The site on this 3-hydroxylacyl-ACP dehydratase from Pseudomonadota poses a mixed chemical problem. A strand offers backbone groups for hydrogen bonding, while the neighbouring helices and loops place nonpolar side chains among a few polar ones. A binder, here a nanobody, has to cover the greasy surface without crowding it or burying polar groups unpaired. All structures and outcomes below are model predictions, not experimental results.

Target sequence: MSATIDHARIAALIPHAGTMCLLDSVLHWDGTGIRCSARNHHDPANPLRGPQGLGMLAGIEYCAQAMAVHGALLAEAVGERLAPGYLAAVRGVRLQGERLDTVPGPLLAEARRLMGQGGLLMYEVTLYDGDERLLLEGRITVAERGGETA

Starting nanobody: QVQLQESGGGLVQAGGSLRVSCAASGRTVSELNTAWFRQAPGKEREFLAAMGWDGSILYGDSVRGRFTISRDYAKNSVDLQLDGLRPEDTAVYYCAANAMLFISVSPELYAYWGQGTQVTVSS

Folding the sequences together gives this model.
Amino acid sequence: MSATIDHARIAALIPHAGTMCLLDSVLHWDGTGIRCSARNHHDPANPLRGPQGLGMLAGIEYCAQAMAVHGALLAEAVGERLAPGYLAAVRGVRLQGERLDTVPGPLLAEARRLMGQGGLLMYEVTLYDGDERLLLEGRITVAERGGETA
Amino acid sequence: QVQLQESGGGLVQAGGSLRVSCAASGRTVSELNTAWFRQAPGKEREFLAAMGWDGSILYGDSVRGRFTISRDYAKNSVDLQLDGLRPEDTAVYYCAANAMLFISVSPELYAYWGQGTQVTVSS
């Protein structure tokens, strides 16, 4: 329904602030999926950078945030809030290259919901460069937090 | 950049306890997911526990009920209390951190690692 959602709105939908909120906009979403853009993979202040730069596997977080935004938008549509969770499984990961910080142009992060039942959500995720060439694909299972609290 | 330093390892008899600590610098522990892993010689790195930036907690199945993760804002640390230690708990214990939205059981998703602290449990 909504065409574009900006960074400020994304930051309000997921519980992240500043540089930890990686996505700069939602380009499209519906009941089954979402596509987002990001432009900070070259930024030295990117919080995912390790000593070796920004590895391609960091693309999982871009996709996980897209998934969280999608979940938050779906929850908001029925007057609810996104439930907390953790990455219970990351499977079927294929990478096209080693470093994300050398990829030219914007990133496009997609998440498509495959199933959701019993406190588990499974998404098929993909990351593309600005020419829609595949950088990363995989499946992410998010589980509701198990109820253990400090 | 984030730096992690583990401490508190050592030698202990079976049934004993140790507390290992992971002090962070560069960022506060409230901005990080922090996890503890261990690795015995010849084995893969095993997830033990994680503390999310939001205070959420996850334990690995093999240590549930025996290990307790906690966060100390004054020391800027994430600690793991190791109770009921057994010889098979002997390993190097590693602290790891990332700034991702979700905590993860996969060591590949952690950008920052400490040097490790040895825990040895004698029979």

Numbering runs sequentially along each chain, with no antibody scheme. The binder's CDR3 lies against the target strand that begins at G85, and its CDR2 touches target P15, H16 and Y86. Changes are always in the binder. Each variant is built on, and compared with, the parent, meaning the best design so far.

## Variant 1: I103L+V105F

In CDR3, I103 rests against target Y86 and shares a backbone hydrogen bond with target L87, while V105 only grazes target L87 and A88. With both changed, predicted binding is about the same, and the parent stays.

L103 keeps the backbone bond but leaves target Y86, and F105 reaches target A88. The loss and gain may offset each other, or both may be minor.

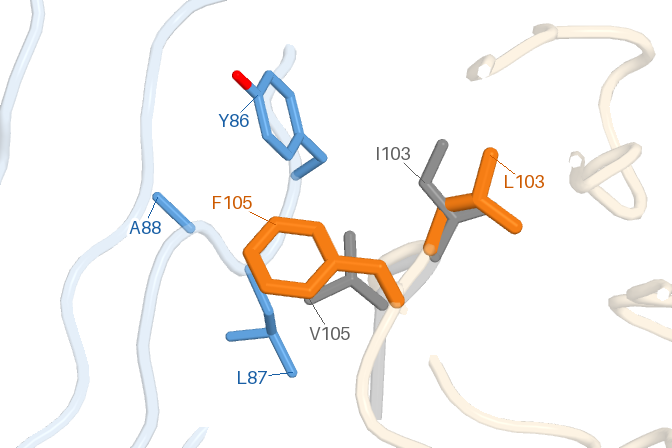
I103L+V105F beside target Y86, L87 and A88, with old side chains gray, new ones orange and target residues blue. In every panel, a dashed line is a polar contact in that particular model; the discussion ignores those that don't recur across predictions.

## Variant 2: S106I

S106, in CDR3, has no lasting contact with the target. S106I leaves the nanobody a stronger predicted binder and becomes the parent.

I106 lies against target A89 and V90, and binder V105 now meets target A88. A branched hydrocarbon probably covers nonpolar strand surface that the small, polar serine leaves unused.

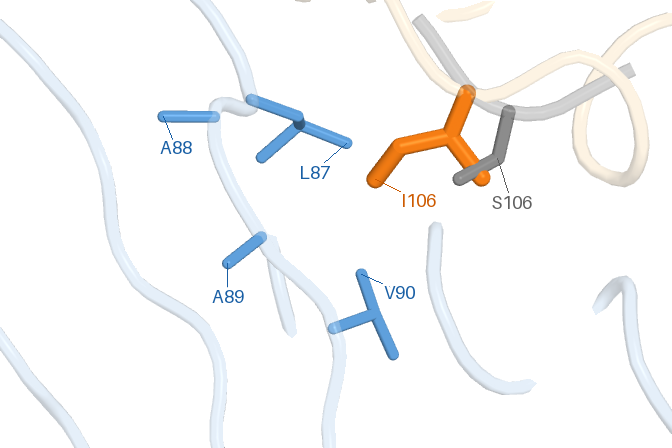
S106I with the target stretch from L87 to V90.

## Variant 3: L109M

L109, in CDR3, touches the helical target residues L57 and I60. Methionine here makes the nanobody bind no differently in the model, so the parent is kept.

M109 holds target I60 and trades L57 for L87. One flexible nonpolar side chain seems to replace the leucine with little net effect.

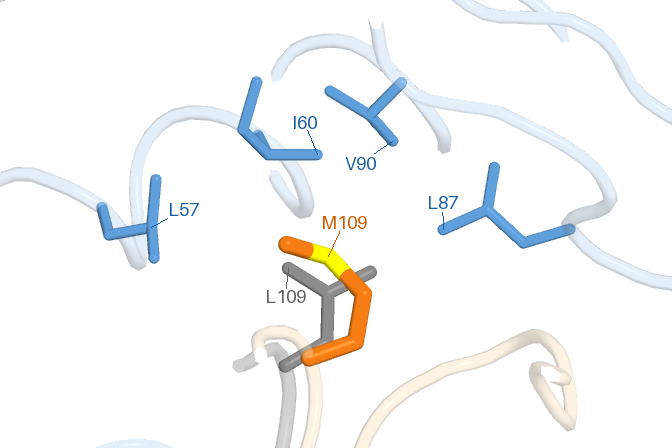
L109M among target L57, I60, L87 and V90.

## Variant 4: F102T

The ring of CDR3 residue F102 sits among target A64, G85, Y86, L87 and V142. Set against the parent, F102T is far superior in predicted binding and is carried forward.

T102 touches only target Y86 and L87. Elsewhere, binder W53 shifts from target P15 to M20, I106 gains target A88, and hydrogen bonds to target H16 and R145 disappear. The contacts alone do not explain so large a gain. Perhaps the ring fits its recess poorly, and removing it lets the loop settle.

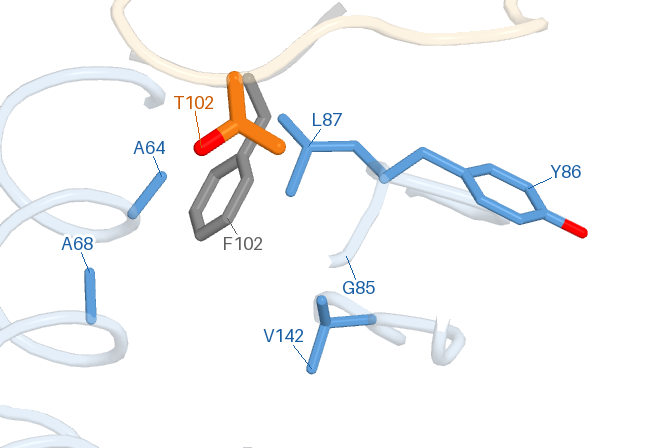
F102T with target A64, A68, G85, Y86, L87 and V142.

## Variant 5: T102R+E108Y

T102 contacts target Y86 and L87, and E108, also in CDR3, just brushes target L57. The changed interface is predicted to bind better, and this variant becomes the parent.

R102 runs along target G85 and hydrogen-bonds to the backbone of target A83. Y108 covers target L57 and V90 and hydrogen-bonds to the V90 backbone. Both side chains combine a carbon-rich body with a polar tip, which plausibly suits nonpolar surface bordered by exposed backbone. Their contributions cannot be separated.

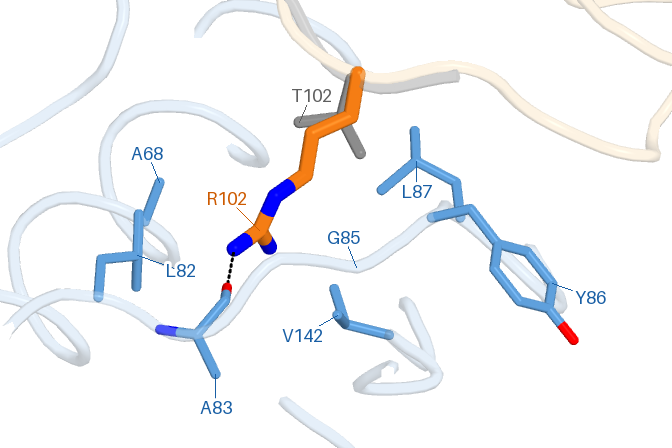
The T102R change, with target residues including L82, A83 and G85.

## Variant 6: I103V+Y108F

I103 holds its backbone bond to target L87, and Y108 touches target L57 and V90 while bonding to the latter's backbone. The computed outcome of changing both is no real difference, and the parent stands.

V103 preserves the backbone bond. F108 keeps the nonpolar contacts but loses the hydrogen bond, suggesting that the ring matters more than the hydroxyl, unless valine masks a loss.

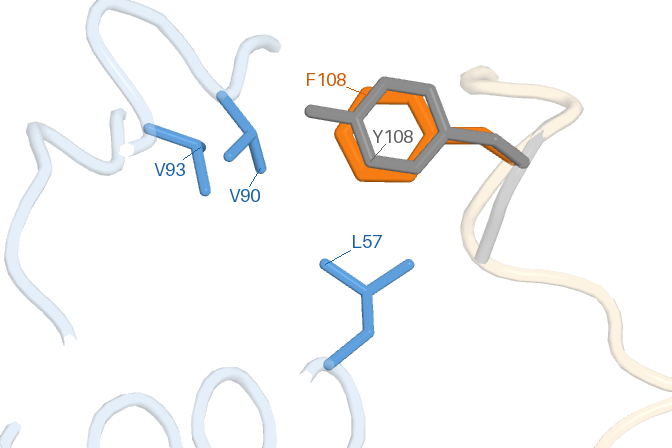
The Y108F change beside target L57, V90 and V93.

## Variant 7: L101P

L101, in CDR3, nestles against target I14, P15, H16 and Q65, and its backbone hydrogen-bonds to target E61. L101P leaves a much weaker predicted binder and is dropped.

P101 touches target H16 and M20, and the E61 bond is gone. Binder R27, R102 and Y108 also lose their bonds to the target backbone. Proline has no amide hydrogen to donate and restricts the chain, so it likely both removes an anchor and distorts the loop.

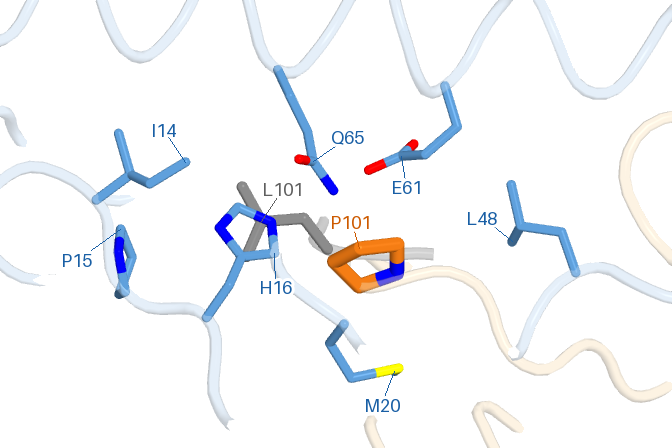
L101P with target residues including I14, P15, H16, M20, E61 and Q65.

## Variant 8: I106L

I106 spans target A88, A89 and V90. Its isomer leucine makes the nanobody bind worse in the model, and isoleucine is retained.

L106 reaches the same residues, but binder Y108 loses target L57. Branching close to the backbone may help isoleucine hold an extended shape and position the neighbouring ring.

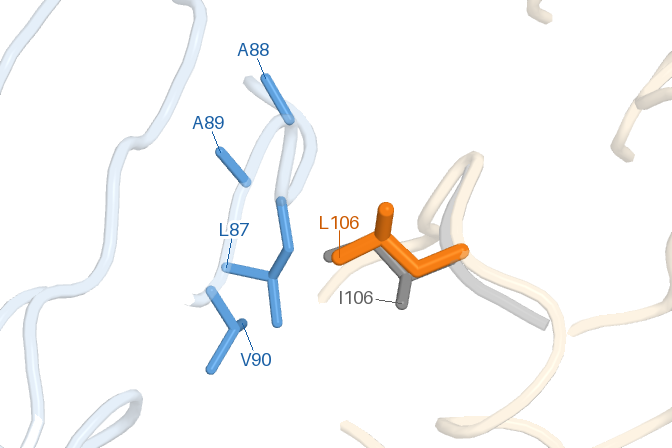
I106L against target L87, A88, A89 and V90.

## Variant 9: L58Y+R102G

L58, in CDR2, leans on target Y86, while R102 touches target G85 and bonds to the A83 backbone. Compared with the parent, this variant is far inferior in predicted binding and is set aside.

The model cannot place it reliably, so there are no new contacts to read. Glycine may loosen CDR3, or tyrosine may crowd target Y86; either or both could be responsible.

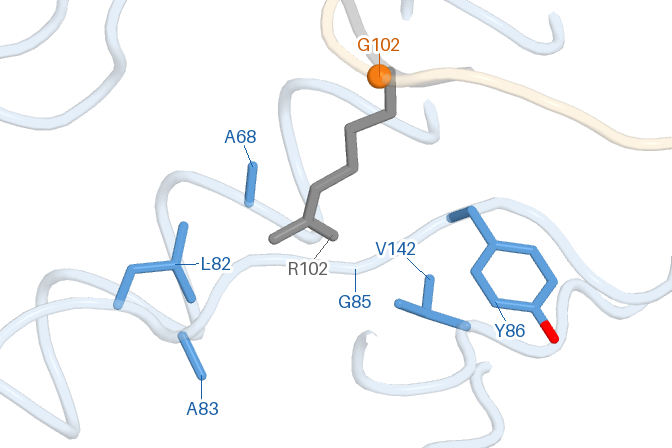
The R102G change, with target residues including L82, A83, G85 and Y86.

## Variant 10: R102F+Y112R

R102 contacts target G85 and the A83 backbone, and Y112, in CDR3, makes only glancing contact with target R49. This interface is expected to bind worse, so the parent remains.

F102 returns to the recess lined by target A64, A68, G85, Y86, L87 and V142, giving up the A83 bond. R112 merely skims target R49, G50 and P51. The decline agrees with a poor fit for the ring, though placing a positive charge near target R49 may also cost something.

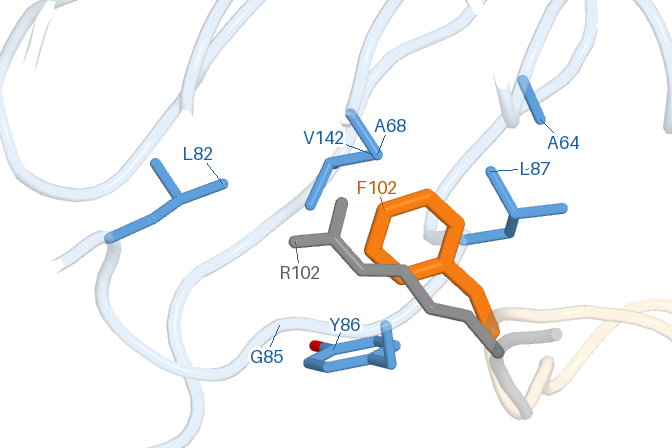
The R102F change amid target A64, A68, L82, G85, Y86, L87 and V142.

## Variant 11: S56D+S104V

S56, in CDR2, makes no persistent contact in this parent, and S104, in CDR3, hydrogen-bonds to the backbone of target L87. The predicted outcome of the pair is an improvement, and both changes are carried forward.

V104 makes nonpolar contact with target L87, and binder I103 regains target Y86. D56 still has no stable partner. Valine, which favors strand geometry, is the more visible explanation, but an effect of the new charge is not excluded.

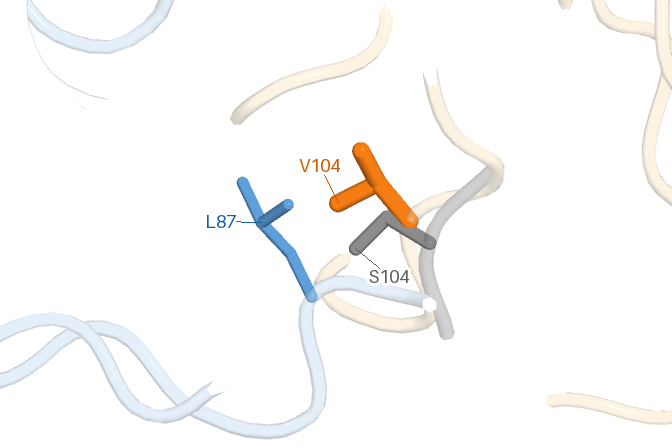
The S104V change next to target L87.

## Variant 12: L58M+L109T

L58 rests on target Y86, and L109 on target L57 and I60. Changing both leaves a far weaker predicted binder, which is not kept.

M58 still reaches target Y86, whereas T109 loses steady contact with the target, and binder W53 loses target A17. Since methionine is tolerated at 109, the likely problem is that threonine is too short and polar for this patch, although L58M is not tested alone.

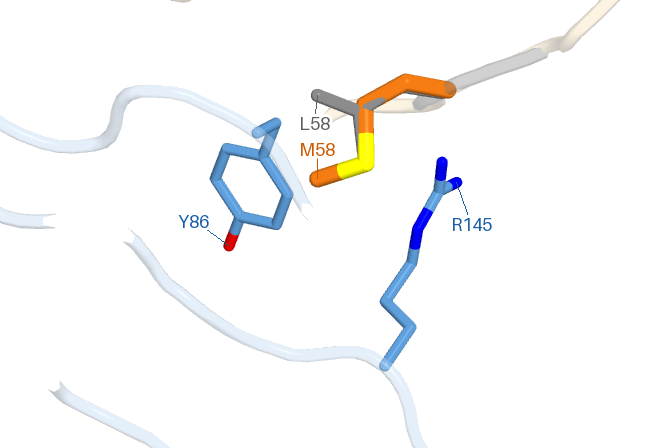
The L58M change near target Y86 and R145.

## Variant 13: I103F

I103 touches target Y86 and pairs its backbone with target L87. Phenylalanine here makes the nanobody bind far worse in the model, and the parent is unchanged.

No dependable bound arrangement emerges. Leucine and valine are tolerated in earlier paired changes, so the ring may be too bulky to sit beside target Y86 while the backbones stay paired.

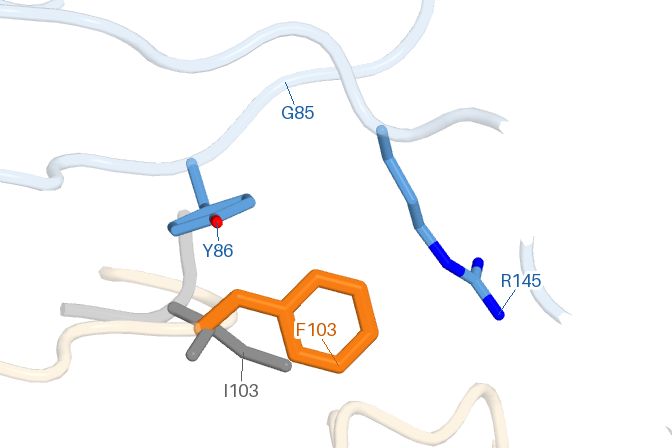
I103F with target G85, Y86 and R145.

## Variant 14: R102Y+V104M

R102 now lies along target L82, G85 and L87 and bonds to the A83 backbone, while V104 touches target L87. Against the parent, the variant's predicted binding is far inferior, and it is discarded.

Y102 contacts target A68, G85, Y86, L87 and V142, and M104 stays on L87. Binder V105 loses its backbone bond with target L87, and W53 loses target A17 and M20. A ring at 102 may be prying the strands apart, but the loss of valine's branching could also contribute.

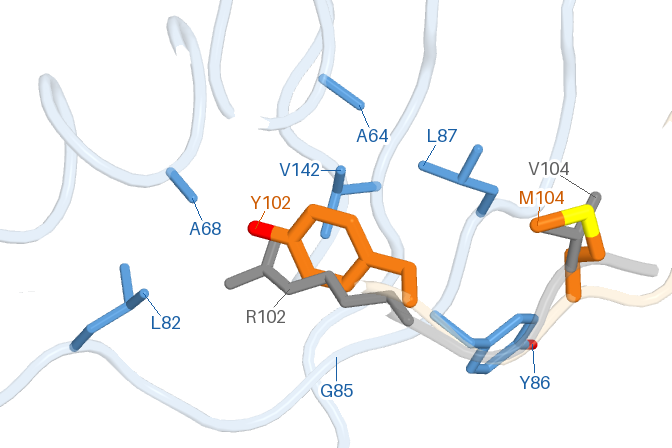
R102Y+V104M with target residues including A68, G85, Y86, L87 and V142.

## Variant 15: M100G

M100, in CDR3, lies against target E61. With glycine, the interface is predicted to bind worse, and methionine stays.

G100 gains a backbone hydrogen bond to target H16 but gives up the E61 contact. Binder W53 loses target A17 and M20, and Y108 loses its bond to target V90. Methionine probably fills space and steadies the loop in a way the new bond cannot replace.

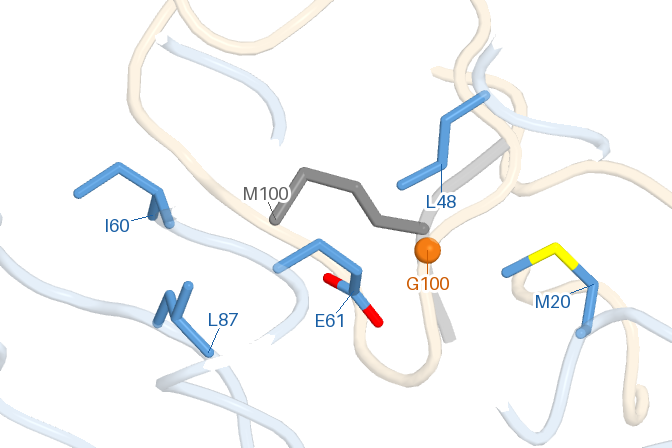
M100G with target M20, L48, I60, E61 and L87.

## The final design

The best design is variant 11, which differs from the start by S56D+F102R+S104V+S106I+E108Y. Its predicted binding is far better than the starting nanobody's, and its interface is modelled with confidence.

Final sequence: QVQLQESGGGLVQAGGSLRVSCAASGRTVSELNTAWFRQAPGKEREFLAAMGWDGDILYGDSVRGRFTISRDYAKNSVDLQLDGLRPEDTAVYYCAANAMLRIVVIPYLYAYWGQGTQVTVSS

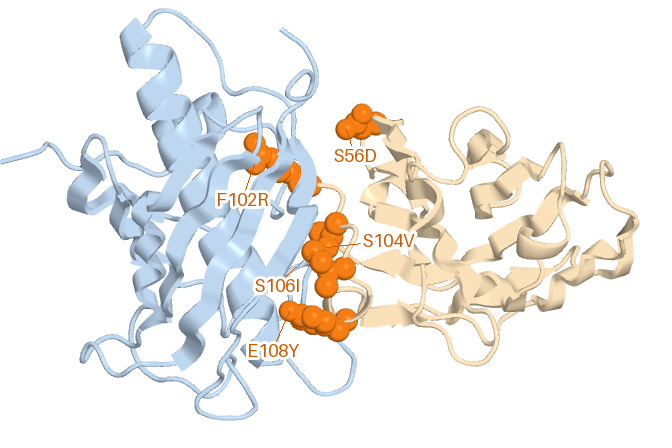
The final complex, with the target pale blue, the binder pale orange and side chains that differ from the start as orange spheres.

## What this target wants

The predictions favor a CDR3 that pairs with the target strand, with binder 103 and 105 hydrogen-bonded to the backbone of target L87. Around that pairing they favor aliphatic side chains: isoleucine, valine or leucine at 103, probably valine at 104, and isoleucine over leucine or serine at 106. Target L57, I60 and V90 appear best served by a ring at 108 and leucine or methionine at 109.

Earlier in the loop, they favor methionine at 100 and leucine at 101, whose backbone can bond to target E61. Position 102 does well with threonine or, alongside Y108, an arginine reaching the backbone of target A83. In CDR2, W53 covers the loop around target H16, and L58 meets target Y86.

The models disfavor proline at 101, glycine at 100 and phenylalanine at 102 or 103. On evidence from paired changes only, they also warn against tyrosine or glycine at 102 and threonine at 109. Throughout, they favor side chains that fit and preserve the backbone pairing over those that simply touch more of the target.